Recognition of an integron-associated protein by a nanobody

A surface that mixes hydrocarbon with charge poses a double problem for a binder. Nonpolar groups gain from being covered, whereas charged groups pay for any water they lose unless they find a new partner. The integron-associated effector binding protein domain-containing protein from Thermodesulfobacteriota presented such a surface, with aliphatic, acidic and basic side chains spread over its strands and neighbouring loops.

The target sequence was: MARKKLEESEYEAYFDSLSKGMKEQVAEIEVMAVGIMDKEQTGWIPCYGISYDPPEKTISIMCEYIDHNIKKPREVWVKESDSGIAAIEITGAEGYIHLLKFKEPVAI

The starting nanobody, which served as the first lead, was: EVQLVESGGGLVQPGRSLTLSCAASGFTFSTAIMGWYRQAPGKQRELVAAIYDKYIHYADSVKGRFTISRDNAKNSIYLQMNSLRPEDTALYYCAAFDFDDYEWYWGQGTQVTVSS

Co-folded model of the target and the binder:
């Protein structure tokens, strides 16, 4: 799988397009920090979309029972497979890494 | 075929120093999260130090005494351990989080024993 870095100017449109392909998607959110072996994770849950709000500089991931917000993301990488987007890796403040993994790749 | 091979452990007196090394292969080293963990008998495995990109973290118990470093040309990380104490006695593991498959990998460990 190849990693592709998004520029901030691409976030909003890219995430809107990705959300259209996320119909009935199951995904897992993991949050890791440098220095934490144990990670916080949601388990595989239905997820409905991902968005970026440029004025607030906030990425929002909307899943069943969870609205996960990431303020001031530093880097966004997407993991591309032959079948679509397999994961999104978001680096936040203080070295926190937010990993959104799709159970099935999302076609764009 | 991820391999993590630790070396440099041994028996040392309190107050002395050791350097641990970990040679890595089989994954993209330069972008991985790398770390040192330790486990003393009867205790849970605990983080000692970790490095990812420009971020470094130390456990409070070793801060100021231990230094982690990374050499991407040699696919290696190191742990410089100064002012060693008996409570530093443990099996020390190299660990890697590989962003290619989102899995943690562990070495077999190297024993550090600090004792008079």
């Amino acid at each position: 799988m190849a990693r592709k870095k998004l520029e901030e100017s691409e976030y909003e449109a890219y995430f809107d397009s990705l959300s259209k392909g996320m119909k009935e998607q199951v995904a897992e959110i993991e949050v890791m920090a440098v220095g934490i072996m144990d990670k916080e994770q949601t388990g595989w849950i239905p997820c409905y979309g991902i968005s970026y709000d440029p004025p607030e500089k906030t990425i929002s991931i909307m899943c069943e029972y969870i609205d996960h917000n990431i303020k001031k993301p530093r880097e966004v990488w997407v993991k591309e497979s032959d079948s679509g987007i397999a994961a999104i890796e978001i680096t936040g403040a203080e070295g926190y890494i937010h990993l959104l993994k799709f159970k099935e790749p999302v076609a764009i | 075929e991820v391999q993590l091979v630790e070396s440099g452990g041994g028996l040392v007196q309190p107050g002395r120093s050791l350097t641990l090394s970990c040679a890595a292969s089989g994954f993209t080293f330069s972008t991985a999260i790398m770390g040192w963990y330790r486990q003393a008998p009867g205790k849970q495995r605990e983080l000692v130090a970790a490095i990812y990109d420009k971020y470094i973290h130390y456990a409070d118990s070793v801060k100021g005494r231990f230094t982690i470093s990374r050499d991407n040309a040699k696919n290696s990380i190191y742990l410089q351990m100064n002012s060693l104490r008996p409570e530093d006695t443990a099996l020390y593991y190299c660990a890697a989080f590989d962003f290619d498959d989102y899995e943690w990998y562990w070495g077999q460990g190297t024993q550090v024993t600090v004792s008079s």

All complexes described here were modelled, and the binding outcomes were predicted from those models rather than measured. Residues are numbered sequentially along each chain, not by an antibody convention.

The first design made the mutation F99V in CDR3, where the phenylalanine lay against target I97 and formed a backbone hydrogen bond with target K79. It was predicted to bind worse than the starting nanobody. No reliable binding geometry emerged, so it could only be inferred that the short, branched valine failed to reach the surface covered by the ring.

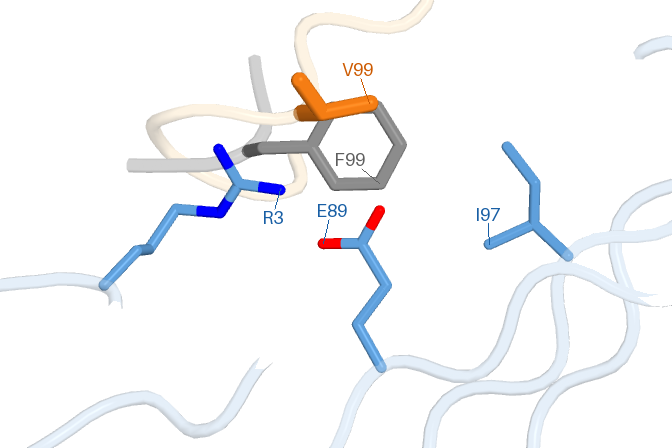
F99V is shown with the old side chain in gray, the new one in orange, and target R3, E89 and I97 in blue. In every panel, a dashed line is a polar contact in that particular model; a bond that most other predictions lack is treated as absent in the text.

F99K replaced the same ring beside target I97 with a long, positively charged chain. The calculation showed no clear preference, and the phenylalanine was kept. The lysine formed a salt bridge with target E89 but approached the like charge of target R3, while binder Y102 lost its hydrogen bond to target K79 and its contact with K101. These gains and losses probably cancelled.

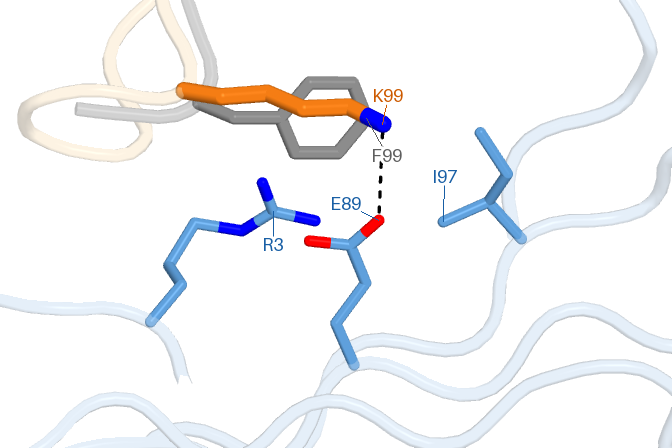
F99K is shown with target R3, E89 and I97.

Y102Q altered a CDR3 tyrosine that hydrogen-bonded to target K79 and E89 and rested against A87, E89, L99 and K101. The mutation was strongly disfavored by the calculation, and the nanobody could not be placed with confidence. Glutamine can form hydrogen bonds, so polarity alone seemed a poor substitute for the reach and flat face of tyrosine.

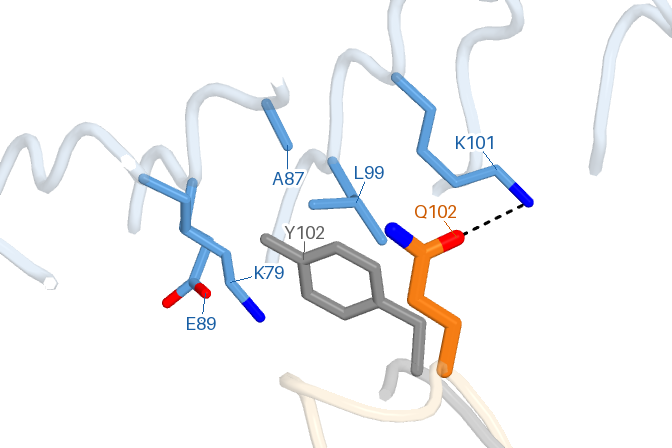
Y102Q is shown among target K79, A87, E89, L99 and K101.

Y102V offered a small hydrocarbon to the same patch around target E89 and L99. This design was predicted to bind far worse than the current lead, and its orientation on the target was also uncertain. Together, the two replacements suggested that the patch suited a side chain with both a broad nonpolar surface and a polar tip.

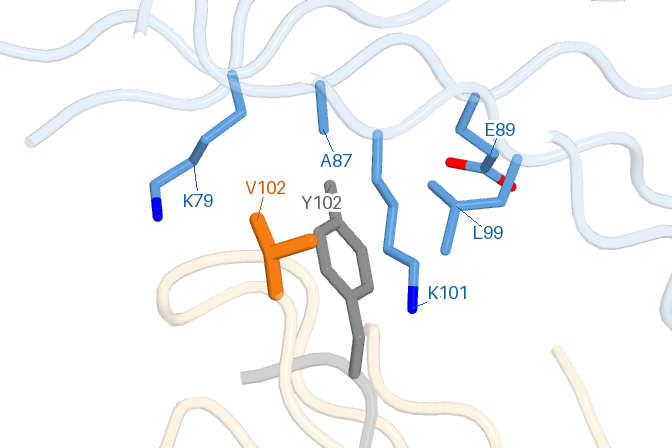
Y102V is shown among target K79, A87, E89, L99 and K101.

In CDR2, K54W replaced a lysine that sat close to the positive charge of target R74. The modelled interface improved greatly, and this design became the current lead. The tryptophan lay against R74, while binder Y37 gained a hydrogen bond to the backbone of target G35 and binder H57 lost its contact with that glycine. The likely explanation was that one mutation both removed a repulsion and supplied an electron-rich ring, a good partner for arginine.

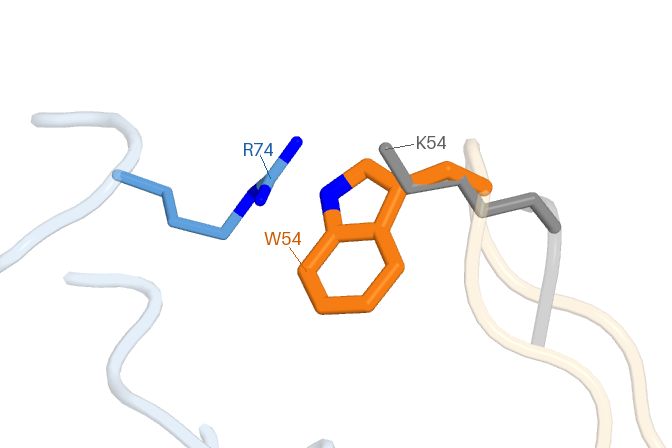
K54W is shown beside target R74.

H57L changed a CDR2 histidine that now only grazed target V34. The mutation was predicted to be helpful and was carried forward with K54W. The leucine settled against target I36, so the benefit plausibly came from giving a little-used position some nonpolar contact with the hydrophobic target loop that ran from V34 to M37.

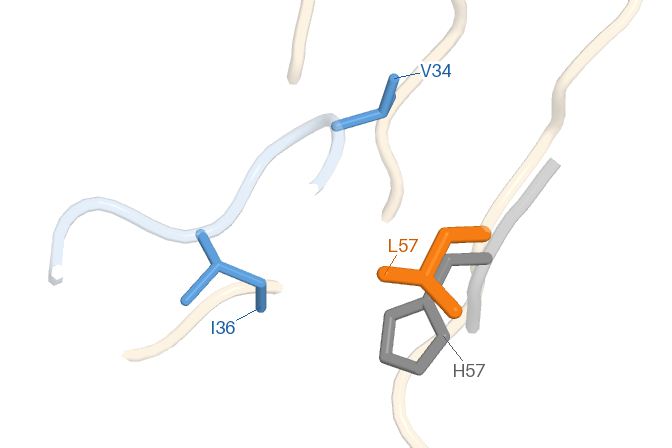
H57L is shown with target V34 and I36.

Y52Q removed a CDR2 ring that spanned target V34 and I97. It was predicted to destabilize the complex and was not retained. The glutamine still touched V34 but no longer covered I97. A narrow, polar side chain was presumably less able than an aromatic one to bridge these aliphatic groups.

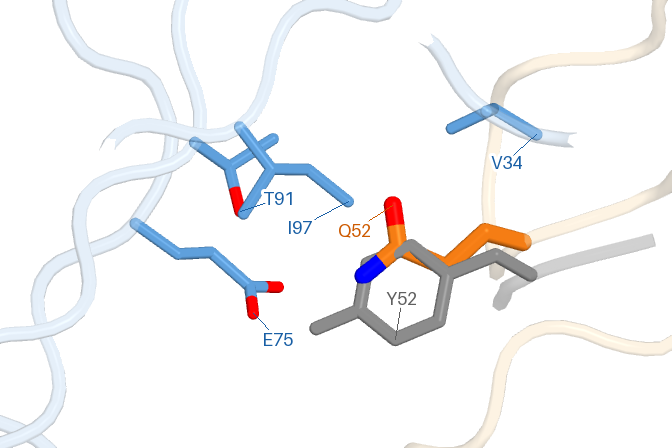
Y52Q is shown with target V34, E75, T91 and I97.

A50P/Y102F combined a change to the CDR2 alanine touching target V34 with removal of the hydroxyl from the tyrosine that hydrogen-bonded to target K79 and E89. The pair was predicted to be very harmful, and no dependable model of the complex resulted. Proline might have distorted the nanobody backbone, or the missing hydroxyl might have mattered, but neither mutation was tested alone.

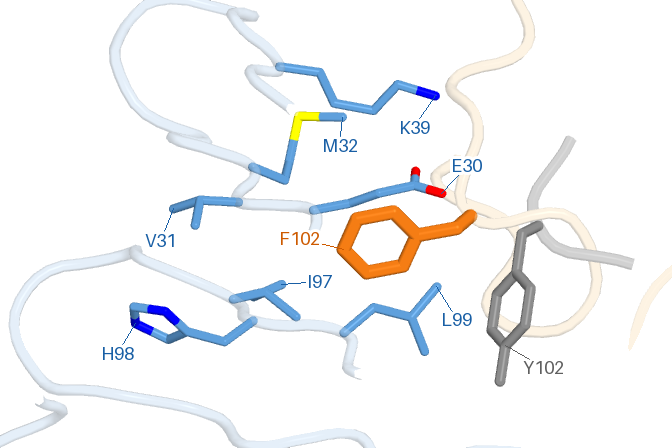
Y102F is shown with target E30, V31, M32, K39, I97, H98 and L99.

T31W/W104M enlarged a CDR1 threonine that scarcely reached target R3 and replaced a CDR3 tryptophan lying over target G35 and M37. The modelled interface deteriorated. The new tryptophan met R3, and the methionine touched target M37, D38 and K39. Contacts also shifted elsewhere: the hydrogen bond from binder Y37 moved from the backbone of target G35 to that of V34, and binder Y55 and L57 lost their packing on target G95 and I36, respectively. The rearrangement may have cost more than the added contacts returned, though the responsible mutation could not be identified.

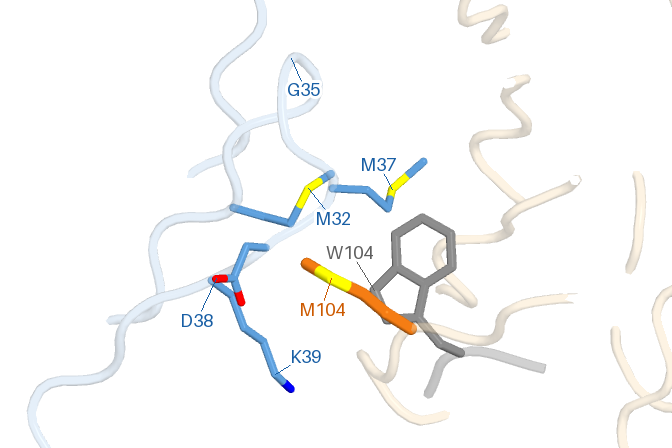
W104M is shown with target M32, G35, M37, D38 and K39.

T31D put a negative charge in place of the same threonine at the fringe of target R3. The mutation was predicted to be harmless but of no clear benefit, and the current lead stayed as it was. The aspartate did form a salt bridge with R3. Ion pairs often recover little more than the cost of removing water from their charges, which may have been the case here.

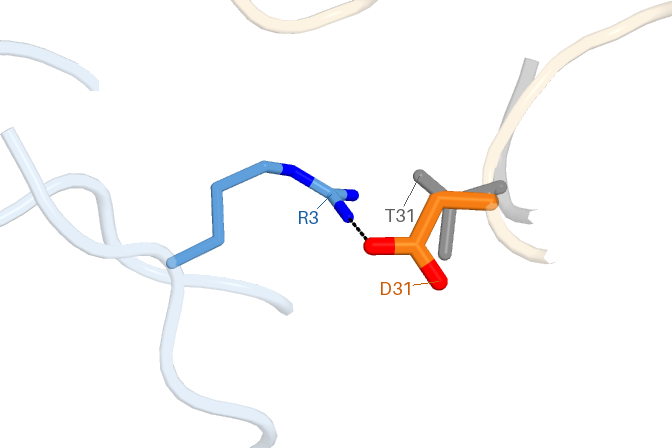
T31D is shown beside target R3.

Y55R replaced a CDR2 tyrosine that rested on target E94 and G95 and hydrogen-bonded to the backbone of G92 and G95. The design was predicted to bind much worse. Arginine kept contact with G95 but lacked those hydrogen bonds and brought a positive charge near target R74, and binder L57, F99 and Y102 also lost some packing. Both repulsion and a poorer fit to the loop probably contributed.

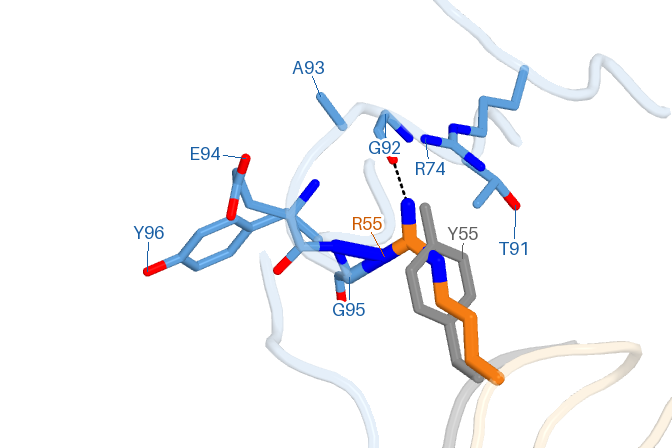
Y55R is shown with target R74 and the target segment from T91 to Y96.

F99L exchanged aromatic for aliphatic bulk at a position that, in the current lead, touched target R3 and I97 and made a backbone hydrogen bond with K79. The calculation strongly disfavored it. The hydrogen bond survived, but leucine packed against neither R3 nor I97, and binder Y102 lost its packing on target E89. As with valine, hydrophobicity without sufficient reach appeared inadequate, whereas the longer lysine had found a compensating salt bridge.

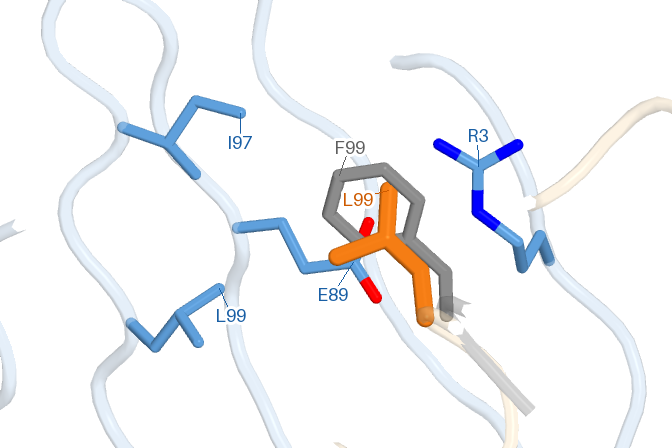
F99L is shown with target R3, E89, I97 and L99.

F99Y/Y102R added a hydroxyl to the ring beside target R3 and I97 and substituted arginine for the tyrosine bonded to target K79 and E89. Together the mutations were predicted to destabilize the complex severely, leaving no trustworthy arrangement to inspect. Earlier results made the loss of binder Y102 a reasonable suspect, especially with target K79 and K101 near the new charge, but the effect of F99Y remained unknown.

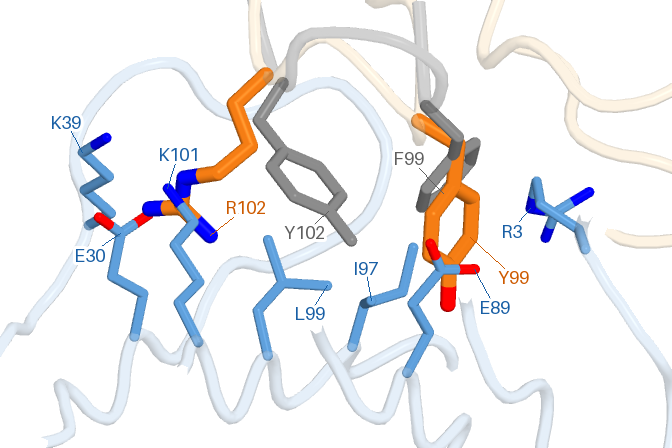
F99Y/Y102R is laid onto the earlier design's pose, with target R3, E30, K39, E89, I97, L99 and K101.

D100G removed the side chain from a CDR3 aspartate that formed a backbone hydrogen bond with target K79. Predicted binding was essentially unchanged, and the mutation was not carried forward. Glycine made the same bond, suggesting that this position contributed mainly through its backbone.

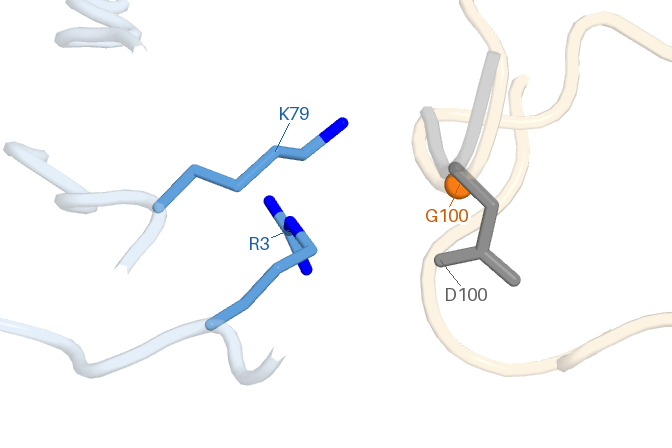
D100G is shown with target R3 and K79.

A50T/Y102K introduced a branched residue where alanine met target V34, and a lysine where tyrosine covered the patch around target E89 and L99. This design was predicted to bind far worse, and its placement was unresolved. Lysine could in principle have paired with E89, but it lacked a ring and would have neighboured target K79 and K101. Crowding by the threonine was also possible, and the two effects could not be separated.

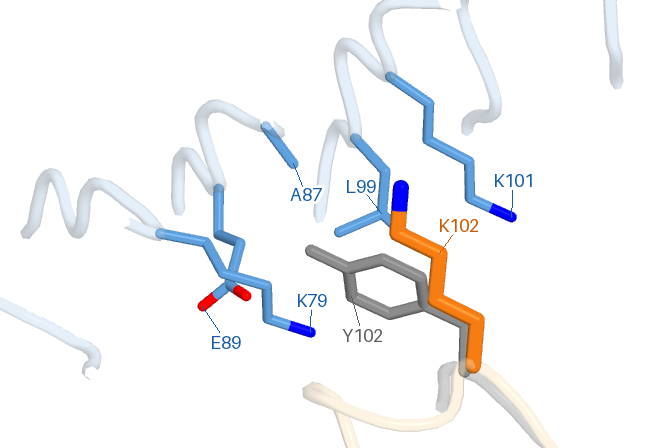
Y102K is laid onto the earlier design's pose, with target K79, A87, E89, L99 and K101.

In CDR1, I33T replaced an isoleucine that leaned on target I97 with a smaller, more polar residue. The mutation was predicted to be harmful. The threonine touched target V34 instead, and binder Y52 also left I97 while gaining contact with target T91. Although binder T31 now reached target W77, this apparently did not make up for the reduced cover over I97.

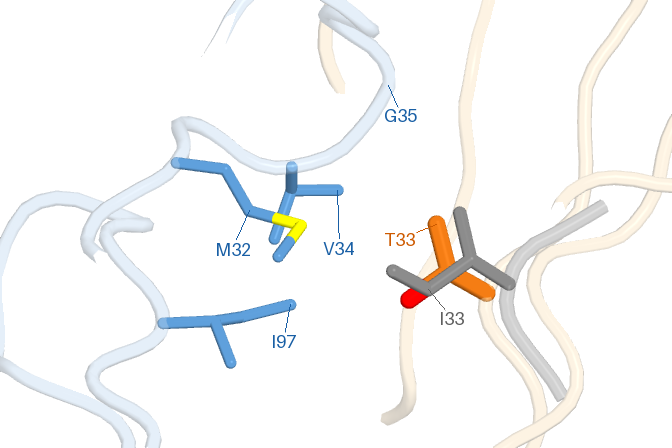
I33T is shown with target M32, V34, G35 and I97.

I33L/Y102I changed the branching of that same isoleucine beside target I97 and put an aliphatic residue in place of the tyrosine bonded to target K79 and E89. The combination was heavily disfavored by the calculation. With no well-defined complex, contacts could not explain the result. It resembled that of Y102V, but a contribution from I33L could not be excluded.

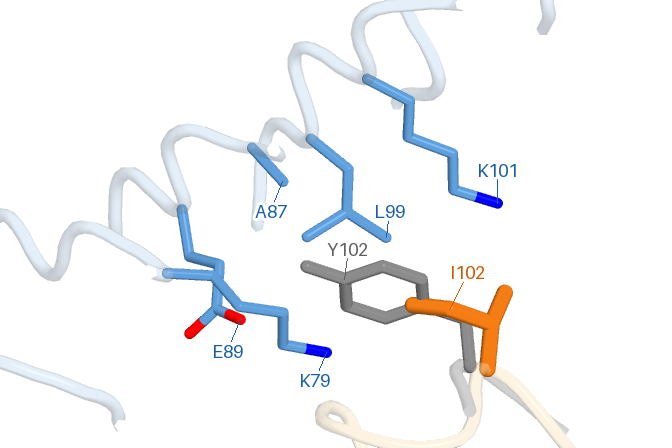
Y102I is laid onto the earlier design's pose, with target K79, A87, E89, L99 and K101.

T31D/L57N altered the threonine bordering target R3 and the leucine resting on target I36. The modelled interface improved, and both mutations entered the current lead. The aspartate again paired with R3, the asparagine hydrogen-bonded to the backbone of target V34, and binder Y37 gained packing against target G35. Because T31D alone had made little difference in the same background, the gain probably arose from L57N or from the combination. Satisfying a backbone polar group may have been worth more here than covering I36.

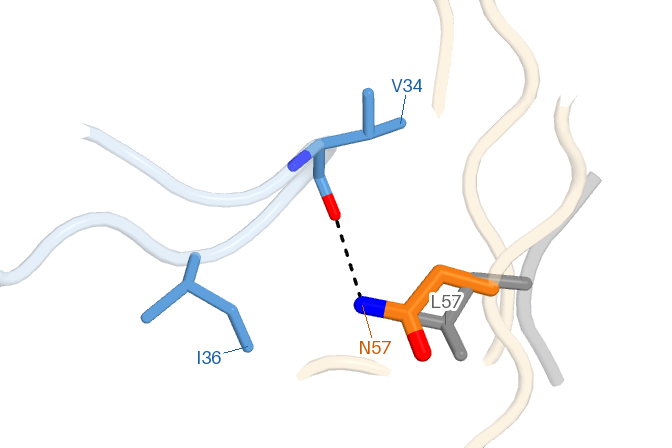
L57N is shown with target V34 and I36.

A50L enlarged the alanine facing target V34. The design was predicted to bind much worse than the current lead and was set aside. Leucine still touched V34, but binder Y52 lost its contact there, and binder Y37 left target G35 to hydrogen-bond with the backbone of V34. Despite some new contacts from CDR3, the extra bulk seemed to disturb the fit of neighbouring side chains around the target loop.

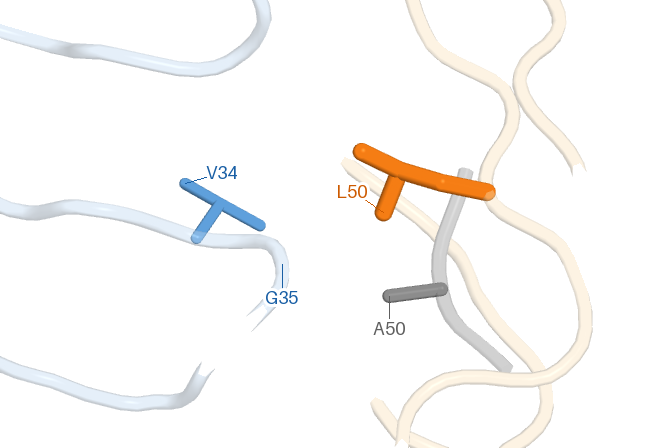
A50L is shown with target V34 and G35.

The best design overall carried T31D/K54W/H57N relative to the starting nanobody. It was predicted to bind far better than the start, and its interface was modelled with confidence.

Its sequence was: EVQLVESGGGLVQPGRSLTLSCAASGFTFSDAIMGWYRQAPGKQRELVAAIYDWYINYADSVKGRFTISRDNAKNSIYLQMNSLRPEDTALYYCAAFDFDDYEWYWGQGTQVTVSS

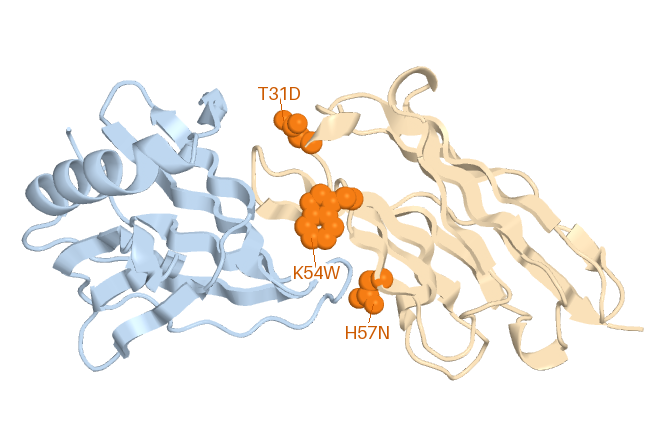
The whole final complex is shown with the target in pale blue, the binder in pale orange, and the side chains that differ from the start as orange spheres.

Across the target's strands, the predictions favored aromatic and nonpolar cover. Binder position 102 called for tyrosine, which combined packing around target L99 with a hydrogen bond to E89, and every design lacking it fared far worse. Binder I33, Y52 and F99 gathered around target I97, where shorter replacements were disfavored, although lysine was tolerated at position 99. Near target R74 and the loop containing G95, the preferred binder residues were tryptophan at 54 and tyrosine at 55.

Along the target loop from V34 to M37, the predictions favored a small residue at binder position 50 and an asparagine able to bond to the backbone at 57, alongside contacts from binder Y37, L47, W104 and W106. An acidic side chain at binder position 31 or 100 made little difference by itself. The features to avoid, according to the calculations, were positive charge facing target R74, bulk at binder position 50, reduced cover over target I97, and loss of the binder's tyrosine at 102.